An aspartate in a loop just past the end of a helix marks this site on a Cro/Cl family transcriptional regulator from Agarivorans sp. B2Z047. Lysines flank it in the sequence, and another helix contributes a glutamate and a pair of leucines. The binder is a 121-residue nanobody (VHH).

Target sequence: MGGRIVTIKENPLLALKQAVELLGGQHGAARALETRQGSVWHWINTQKRVPANLAIKLEKATDGKVTRHQLRPDLYPSEEVS

Starting nanobody: QVQLVESGGGLVQAGGSLRLSCAASGFTSDNYFNHWYRQAPGKEREWVAAISNSSSVIHYADSVKGRFTISRDNAKNTVYLQMNSLKPEDTAVYYCNVVELFSSGKGPKYWGQGTQVTVSA

Predicted structure:
């Protein structure tokens, strides 16, 4: 039994929150991304998404369990071809 | 229901080694990370290390990097913390913790009961 986040719908905030939780909370995510906990708080509470330049790094930090497509569907569409 | 049981703690001289184990039961998913935390008397709980269920992603706290190694045996659902070059400041109760992905972004965190590690000077 396995799989990624069960949500198929694009929800960047939910994806960010799931990645952060998986990494042990905001401090764990900050360490994994080499940034400050306050920046992670800001992304969650203000930006509602991870910064564009950190989507791939966060995906790698979660061992692919939260993908760039889930984190930034505006930049990395997975089911749309244009 | 996930249950976590730590073992392998004990009393050791500074410079010594211990291997902690965290045996898990009740898992039905592979969408999780395992963590080790520790808490010394009078201090806040401190994160130590994390490993993905595939073992391909590993993170360490700076205070233990190079001395501690986290690993796992998926056939036994067991995570290990090999602690080398132990120092008195490593004295703490060590807890294993599992974080699983949930659709809400919030999910239960599972904690073990803890295992005492005491490092004497």
């Amino acid at each position: 039994m396995g799989g990624r986040i069960v949500t198929i719908k694009e929800n960047p905030l939910l994806a960010l929150k799931q990645a952060v939780e998986l990494l042990g909370g905001q401090h764990g995510a900050a360490r994994a991304l080499e940034t400050r906990q306050g920046s992670v708080w800001h992304w969650i509470n203000t930006q509602k998404r991870v910064p564009a330049n950190l989507a791939i790094k966060l995906e790698k930090a979660t061992d692919g369990k939260v993908t760039r497509h889930q984190l930034r569907p505006d930049l990395y569409p997975s089911e749309e071809v244009s | 229901q996930v249950q976590l049981v730590e073992s392998g703690g004990g009393l050791v001289q500074a410079g010594g080694s211990l291997r902690l184990s965290c045996a898990a039961s009740g898992f039905t998913s592979d969408n999780y990370f395992n963590h080790w935390y520790r808490q010394a008397p009078g201090k806040e709980r401190e994160w130590v290390a994390a490993i993905s269920n595939s073992s391909s992603v590993i993170h360490y706290a700076d205070s233990v990097k190079g001395r501690f190694t986290i690993s796992r045996d998926n056939a036994k659902n067991t995570v290990y913390l090999q602690m080398n070059s132990l120092k008195p400041e490593d004295t703490a109760v060590y807890y294993c913790n599992v974080v699983e992905l949930f659709s809400s972004g919030k999910g239960p965190k599972y904690w073990g009961q803890g295992t005492q590690v005491t490092v004497s000077a």

All structures and outcomes here are computed predictions, and none has been tested at the bench. Numbering runs sequentially along each chain and follows no antibody scheme.

At the start, the target's aspartate, Asp63, takes hydrogen bonds from Ser52, Ser54 and Ser56 of the binder's CDR2, while target Lys65 bonds to binder Asn53 and the backbone of Asp30. Binder Phe33, His35, Val99 and Leu101 gather around target Leu22, and binder Lys109 pairs with target Glu21. This design is the first running best, and each mutant is built on the running best and compared with it.

S54G+G105F is predicted to be neutral. In CDR2, Gly54 gives up the hydrogen bond to target Asp63. In CDR3, Phe105 rests against target Leu14 and Gln18, which the glycine only grazed, and binder His59 picks up target Leu23. New packing may offset the lost bond, but neither mutation is kept.

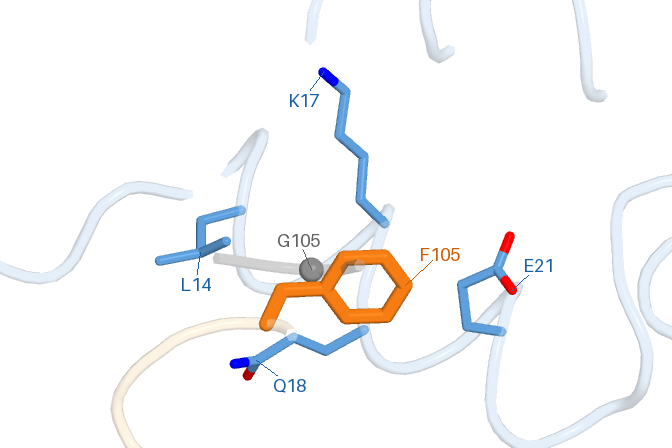
G105F beside target Leu14, Lys17, Gln18 and Glu21, with the old side chain in gray, the new one in orange and the target's residues in blue. Throughout, dashed lines are the polar contacts of just the one model drawn; the text counts only contacts that most of the models share.

With S29Y+F33E, predicted affinity falls sharply, and the mutant has no reliable placement on the target. In CDR1, Ser29 has no lasting contact to lose, whereas Phe33 lies against target Leu22, Thr62, Asp63 and Lys65. Replacing that ring with a carboxylate beside a leucine and an aspartate is the likelier cause, though the two mutations are not separated.

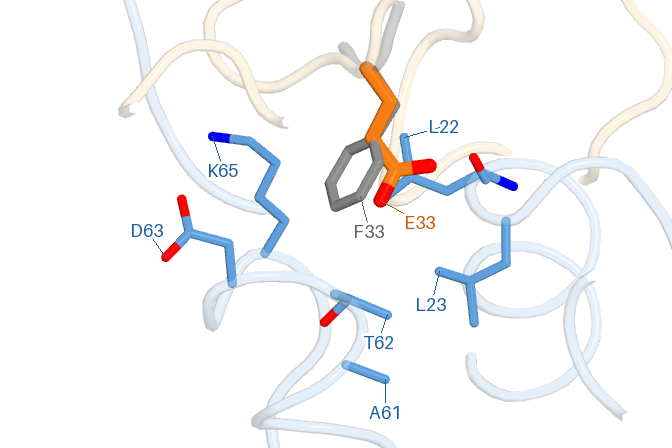
F33E overlaid on the earlier design's pose, among target Leu22, Leu23, Thr62, Asp63 and Lys65.

D30E+V57L underperforms in silico. In the running best, Asp30 of CDR1 bonds through its backbone to target Lys65, and Val57 of CDR2 sits against target Ala61 and Asp63. Both mutations preserve the chemistry and add a carbon, but the mutant's pose is too uncertain to show which is poorly accommodated.

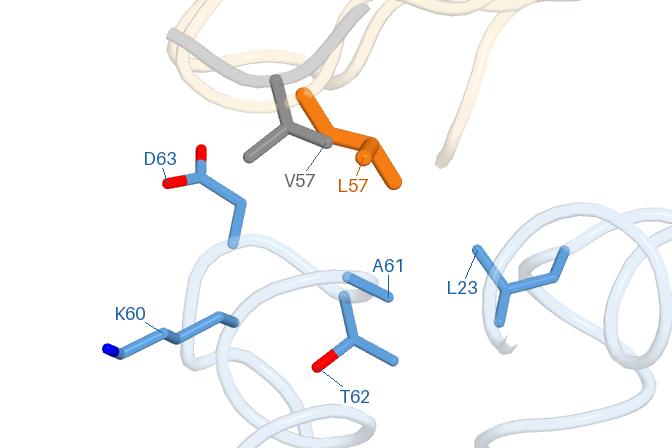
V57L superimposed on the earlier design's pose, near target Lys60, Ala61, Thr62 and Asp63.

S54T+P108G is predicted to bind more tightly and becomes the running best. Thr54 retains a hydroxyl and the hydrogen bond to target Asp63, while CDR3 position 108 makes no steady contact as proline or glycine. Elsewhere, binder Asp62 meets target Arg31, and binder Ser56 loses its bond to target Asp63. These contacts do not clearly explain the gain, which might come from altered loop flexibility.

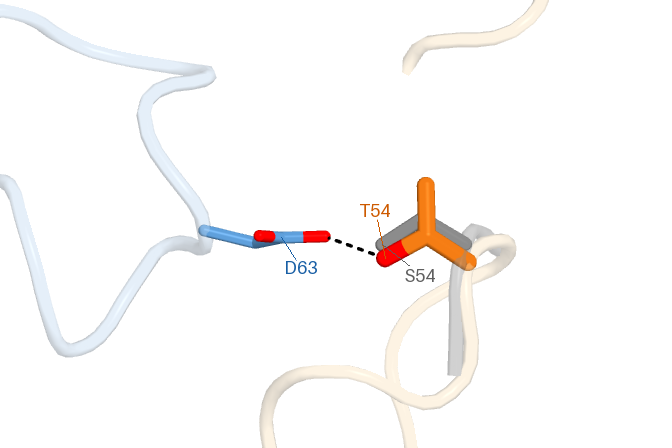
S54T next to target Asp63.

D30T+V57L is predicted to be strongly deleterious, and no dependable pose emerges. Again at stake are the backbone bond from binder Asp30 to target Lys65 and the fit of binder Val57 against target Ala61 and Asp63. Leu57 is common to both losses and so is suspect, but each mutant also removes Asp30.

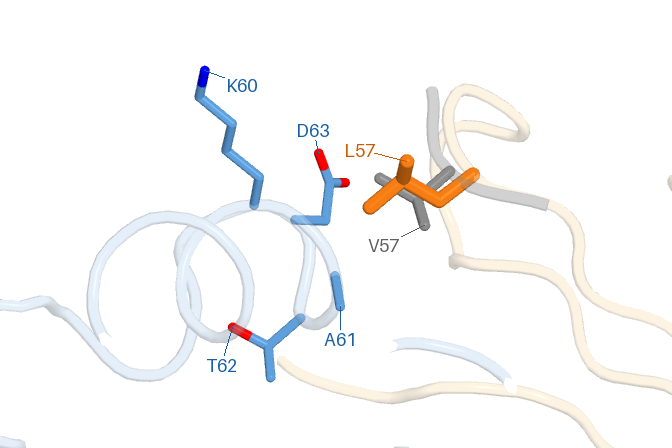
V57L with target Lys60, Ala61, Thr62 and Asp63.

For T54S+V57I, predicted affinity falls. Ser54 still bonds to target Asp63, and Ile57 touches that aspartate but loses the valine's contact with target Ala61. Binder His59 also loses its bond to the Ala61 backbone, and binder Asp62 its salt bridge to target Arg31. A restored bond from binder Ser56 to target Asp63 and a new contact from binder Asn31 to target Lys65 apparently do not compensate.

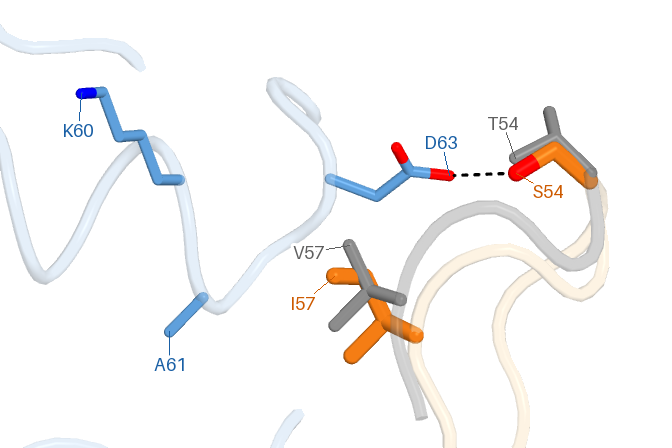
V57I and T54S near target Lys60, Ala61 and Asp63.

S56R+V57R outperforms the running best in silico, and both mutations are carried forward. Where Ser56 only brushed target Asp63, Arg56 lies against it and forms a salt bridge. Arg57 keeps the valine's contacts with target Ala61 and Asp63 and extends to Lys60, bonding to its backbone. Arginine plausibly suits this patch because its long stem can pack while its charged tip reaches a carboxylate or carbonyl. This mutant alone cannot apportion the credit.

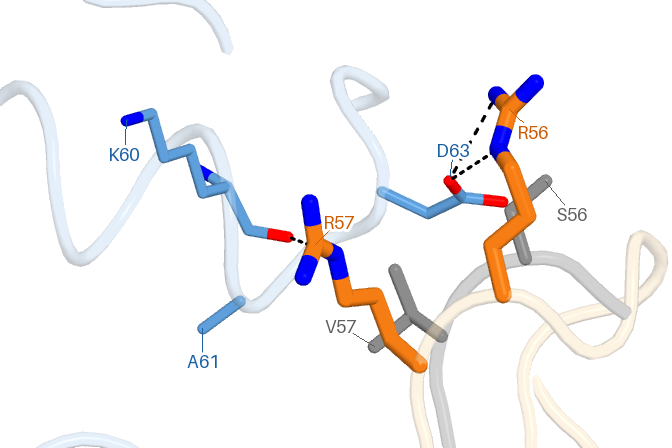
V57R and S56R near target Lys60, Ala61 and Asp63.

F33Q+G105E is predicted to bind far more weakly, with no trustworthy pose. In the running best, Phe33 spans target Leu22, Leu23, Thr62, Asp63 and Lys65, and the Gly105 backbone bonds to target Gln18. Glutamine lacks the ring's broad nonpolar face, and glutamate may disturb the CDR3 turn. Another large loss involving Phe33 suggests that the ring matters, although a second mutation again clouds the reading.

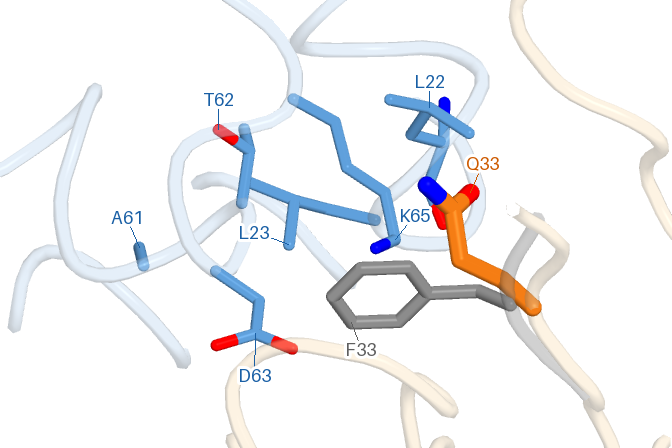
F33Q overlaid on the earlier design's pose, among target Leu22, Leu23, Thr62, Asp63 and Lys65.

V99L alone makes predicted affinity fall steeply. Val99, at the base of CDR3, nestles against target Glu21 and Leu22, whereas the leucine mutant cannot be placed with confidence. Both side chains are hydrophobic, so shape is the probable issue: the space seems to fit a short, beta-branched residue and little more.

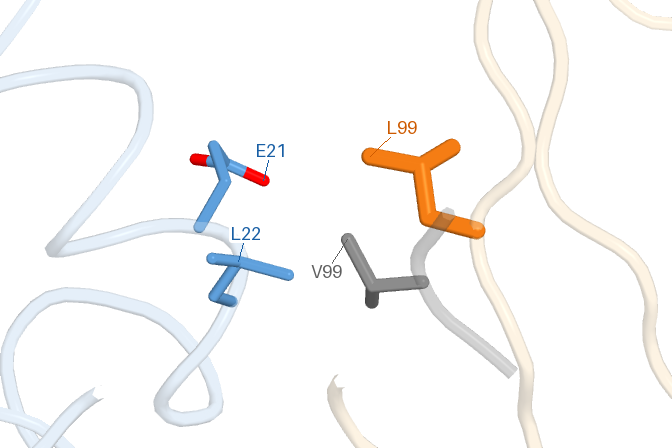
V99L superimposed on the earlier design's pose, beside target Glu21 and Leu22.

S104F+K109Y underperforms by a wide margin in silico and leaves the pose unresolved. Within CDR3, Ser104 has no steady partner, but Lys109 forms the salt bridge to target Glu21. Tyrosine cannot replace that charge, which is a reasonable explanation, though a bulky Phe104 could also upset the loop.

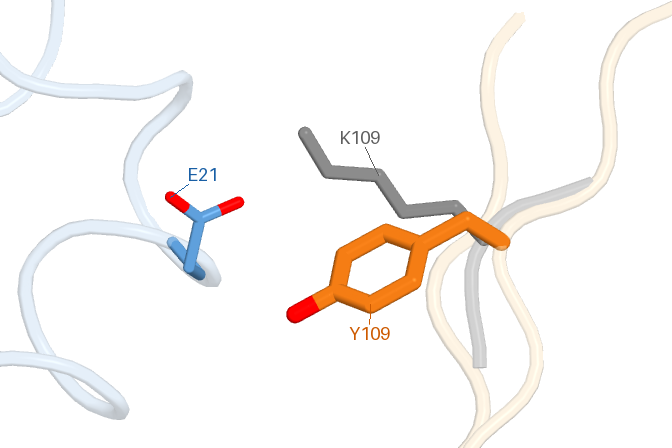
K109Y overlaid on the earlier design's pose, beside target Glu21.

N53Q+V99M is predicted to be highly deleterious, and its new contacts cannot be read reliably. Asn53 of CDR2 normally bonds to target Lys65, and glutamine moves that amide farther out. Methionine lengthens the side chain facing target Glu21 and Leu22. The result agrees with a tight space at binder position 99, without clearing N53Q.

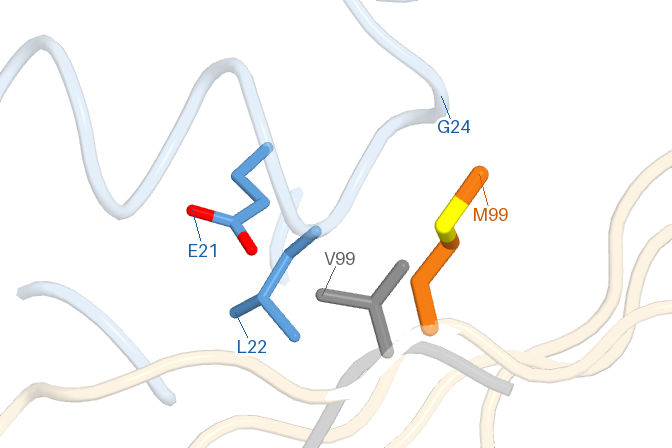
V99M with target Glu21, Leu22 and Gly24.

With G107L, predicted affinity rises, and the mutant becomes the running best. Gly107 of CDR3 has no stable contact, but Leu107 lies against target Glu21, and binder Lys109 now packs against that glutamate as well as pairing with its charge. The leucine probably covers the nonpolar stem of the glutamate and helps hold the salt bridge in place.

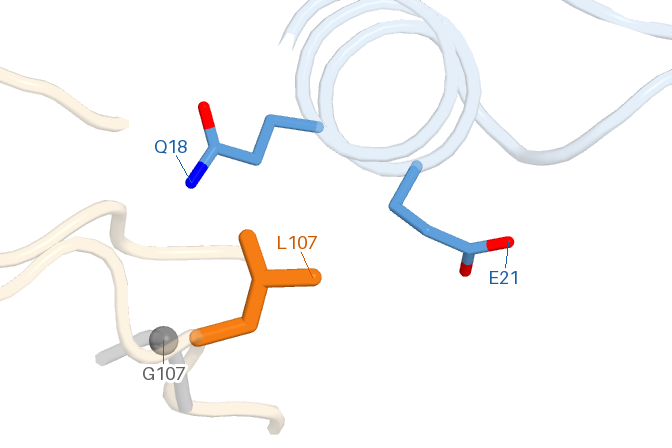
G107L near target Gln18 and Glu21.

A50V+R57K is predicted to bind more weakly. CDR2 position 50 only skims target Leu23 as alanine, and Leu22 and Leu23 as valine. Lys57 keeps the bond to the target Lys60 backbone but no longer packs against that residue. Target Asp63 loses its contacts with binder Ser52 and its packing with binder Arg56, while framework Trp47 gains target His27. A looser hold on the aspartate may explain the loss, and either mutation could cause it.

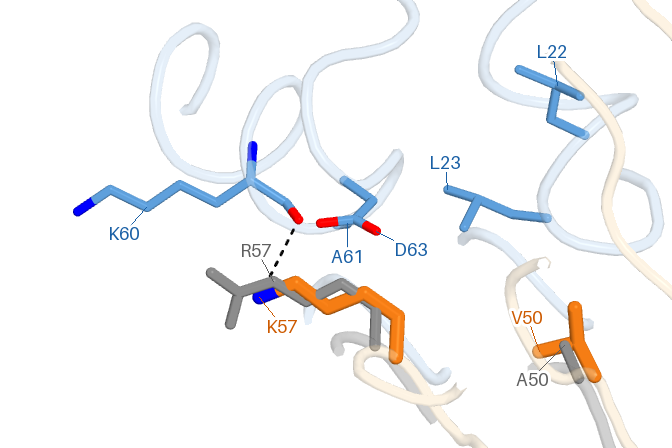
R57K and A50V with target Leu22, Leu23, Lys60, Ala61 and Asp63.

T54E+L101Y brings a large fall in predicted affinity. In CDR3, Leu101 touches target Gln18 and Leu22, and Tyr101 adds Ile8, Lys65 and Val66. Framework Tyr37 and Trp47 also gain contacts, with target Gly24 and His27 respectively. However, Glu54 loses the threonine's bond to target Asp63 and brings a like charge near it. Repulsion there or crowding by the tyrosine may outweigh the wider contact.

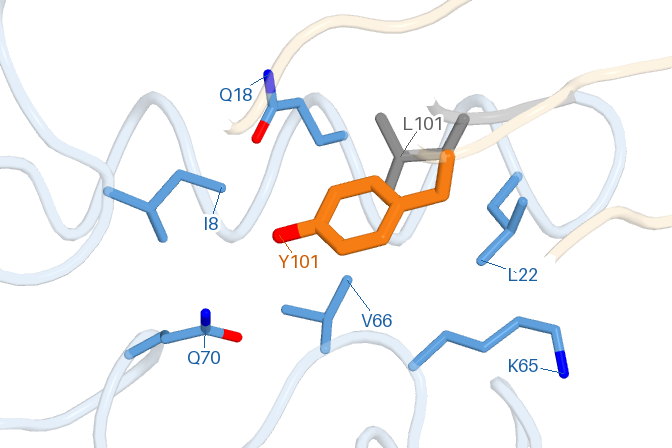
L101Y among target Ile8, Gln18, Leu22, Lys65 and Val66.

R57Y is predicted to be deleterious. The ring lies along target Lys60, Ala61 and Asp63 but lacks the arginine's bond to the Lys60 backbone. Binder Trp47 gains target His27, while binder His59 loses both its packing and its hydrogen bond at target Ala61. The bulky ring may be displacing this useful neighbor.

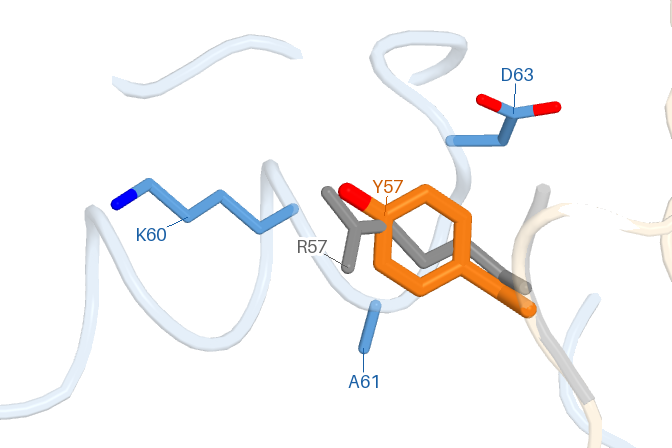
R57Y beside target Lys60, Ala61 and Asp63.

T54I+L101F underperforms in silico. Ile54 has no hydroxyl and only grazes target Asp63 and Lys65, while Phe101 keeps target Leu22 and trades Gln18 for Lys65. That lysine loses binder Phe33 and Asn53, bonding to Asn31 instead. Target Asp63 loses packing with binder Ser52 but gains a bond from the Ser55 backbone. The missing hydroxyl and the rearrangement around the lysine are both plausible costs.

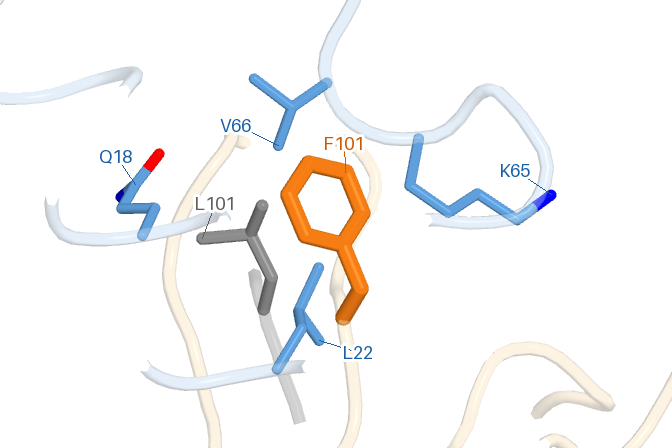
L101F among target Gln18, Leu22, Lys65 and Val66.

R57V leaves predicted affinity essentially unchanged, so Arg57 stays. The restored valine sits against target Ala61 and Asp63 without bonding to the Lys60 backbone. That bond therefore appears dispensable, which suggests that Arg56 supplies most of the earlier gain from S56R+V57R.

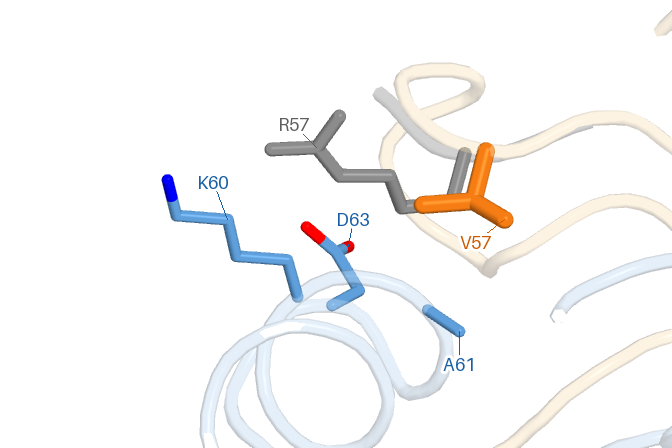
R57V beside target Lys60, Ala61 and Asp63.

The best design overall carries S54T+S56R+V57R+G107L+P108G. It is predicted to bind far more tightly than the starting nanobody, and its interface is modelled with confidence.

Final nanobody: QVQLVESGGGLVQAGGSLRLSCAASGFTSDNYFNHWYRQAPGKEREWVAAISNTSRRIHYADSVKGRFTISRDNAKNTVYLQMNSLKPEDTAVYYCNVVELFSSGKLGKYWGQGTQVTVSA

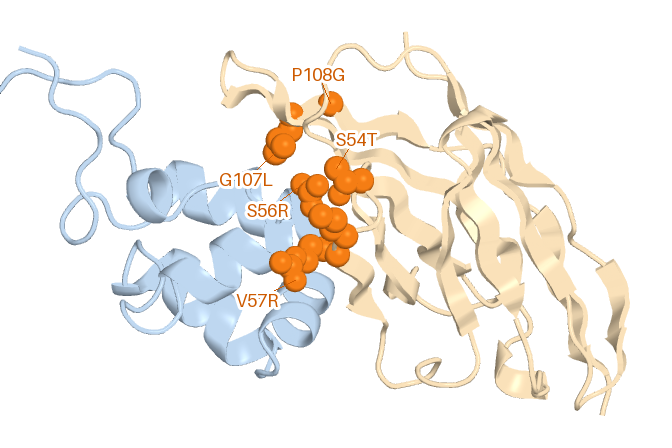
The whole final complex, with the target in pale blue, the binder in pale orange and the side chains that differ from the start as orange spheres.

Against this target, the predictions favor surrounding Asp63 with hydrogen-bond donors and positive charge from CDR2: small hydroxyl side chains at binder positions 52 and 54, and arginine at 56. Binder position 57 accepts arginine or valine, with His59 free to reach the target Ala61 backbone and Asn53 bonded to target Lys65. Around target Leu22, they favor an aromatic Phe33, a compact Val99 and an aliphatic Leu101 in the binder, alongside the hydrogen bond from His35. At target Glu21, they favor the charge of binder Lys109 with nonpolar Leu107 beside it. Framework Tyr37, Trp47 and Asp62 extend the modelled interface across target Gly24, Gly28 and Arg31, though no mutant tests them.

The clearest things to avoid in the binder are leucine at 99 and tyrosine at 57, each predicted to be deleterious alone. With less certainty, because the evidence comes from paired mutations, the predictions also disfavor polar replacements for Phe33, an acidic residue at 54, aromatic rings at 101, leucine, isoleucine or lysine at 57, and loss of the positive charge at 109.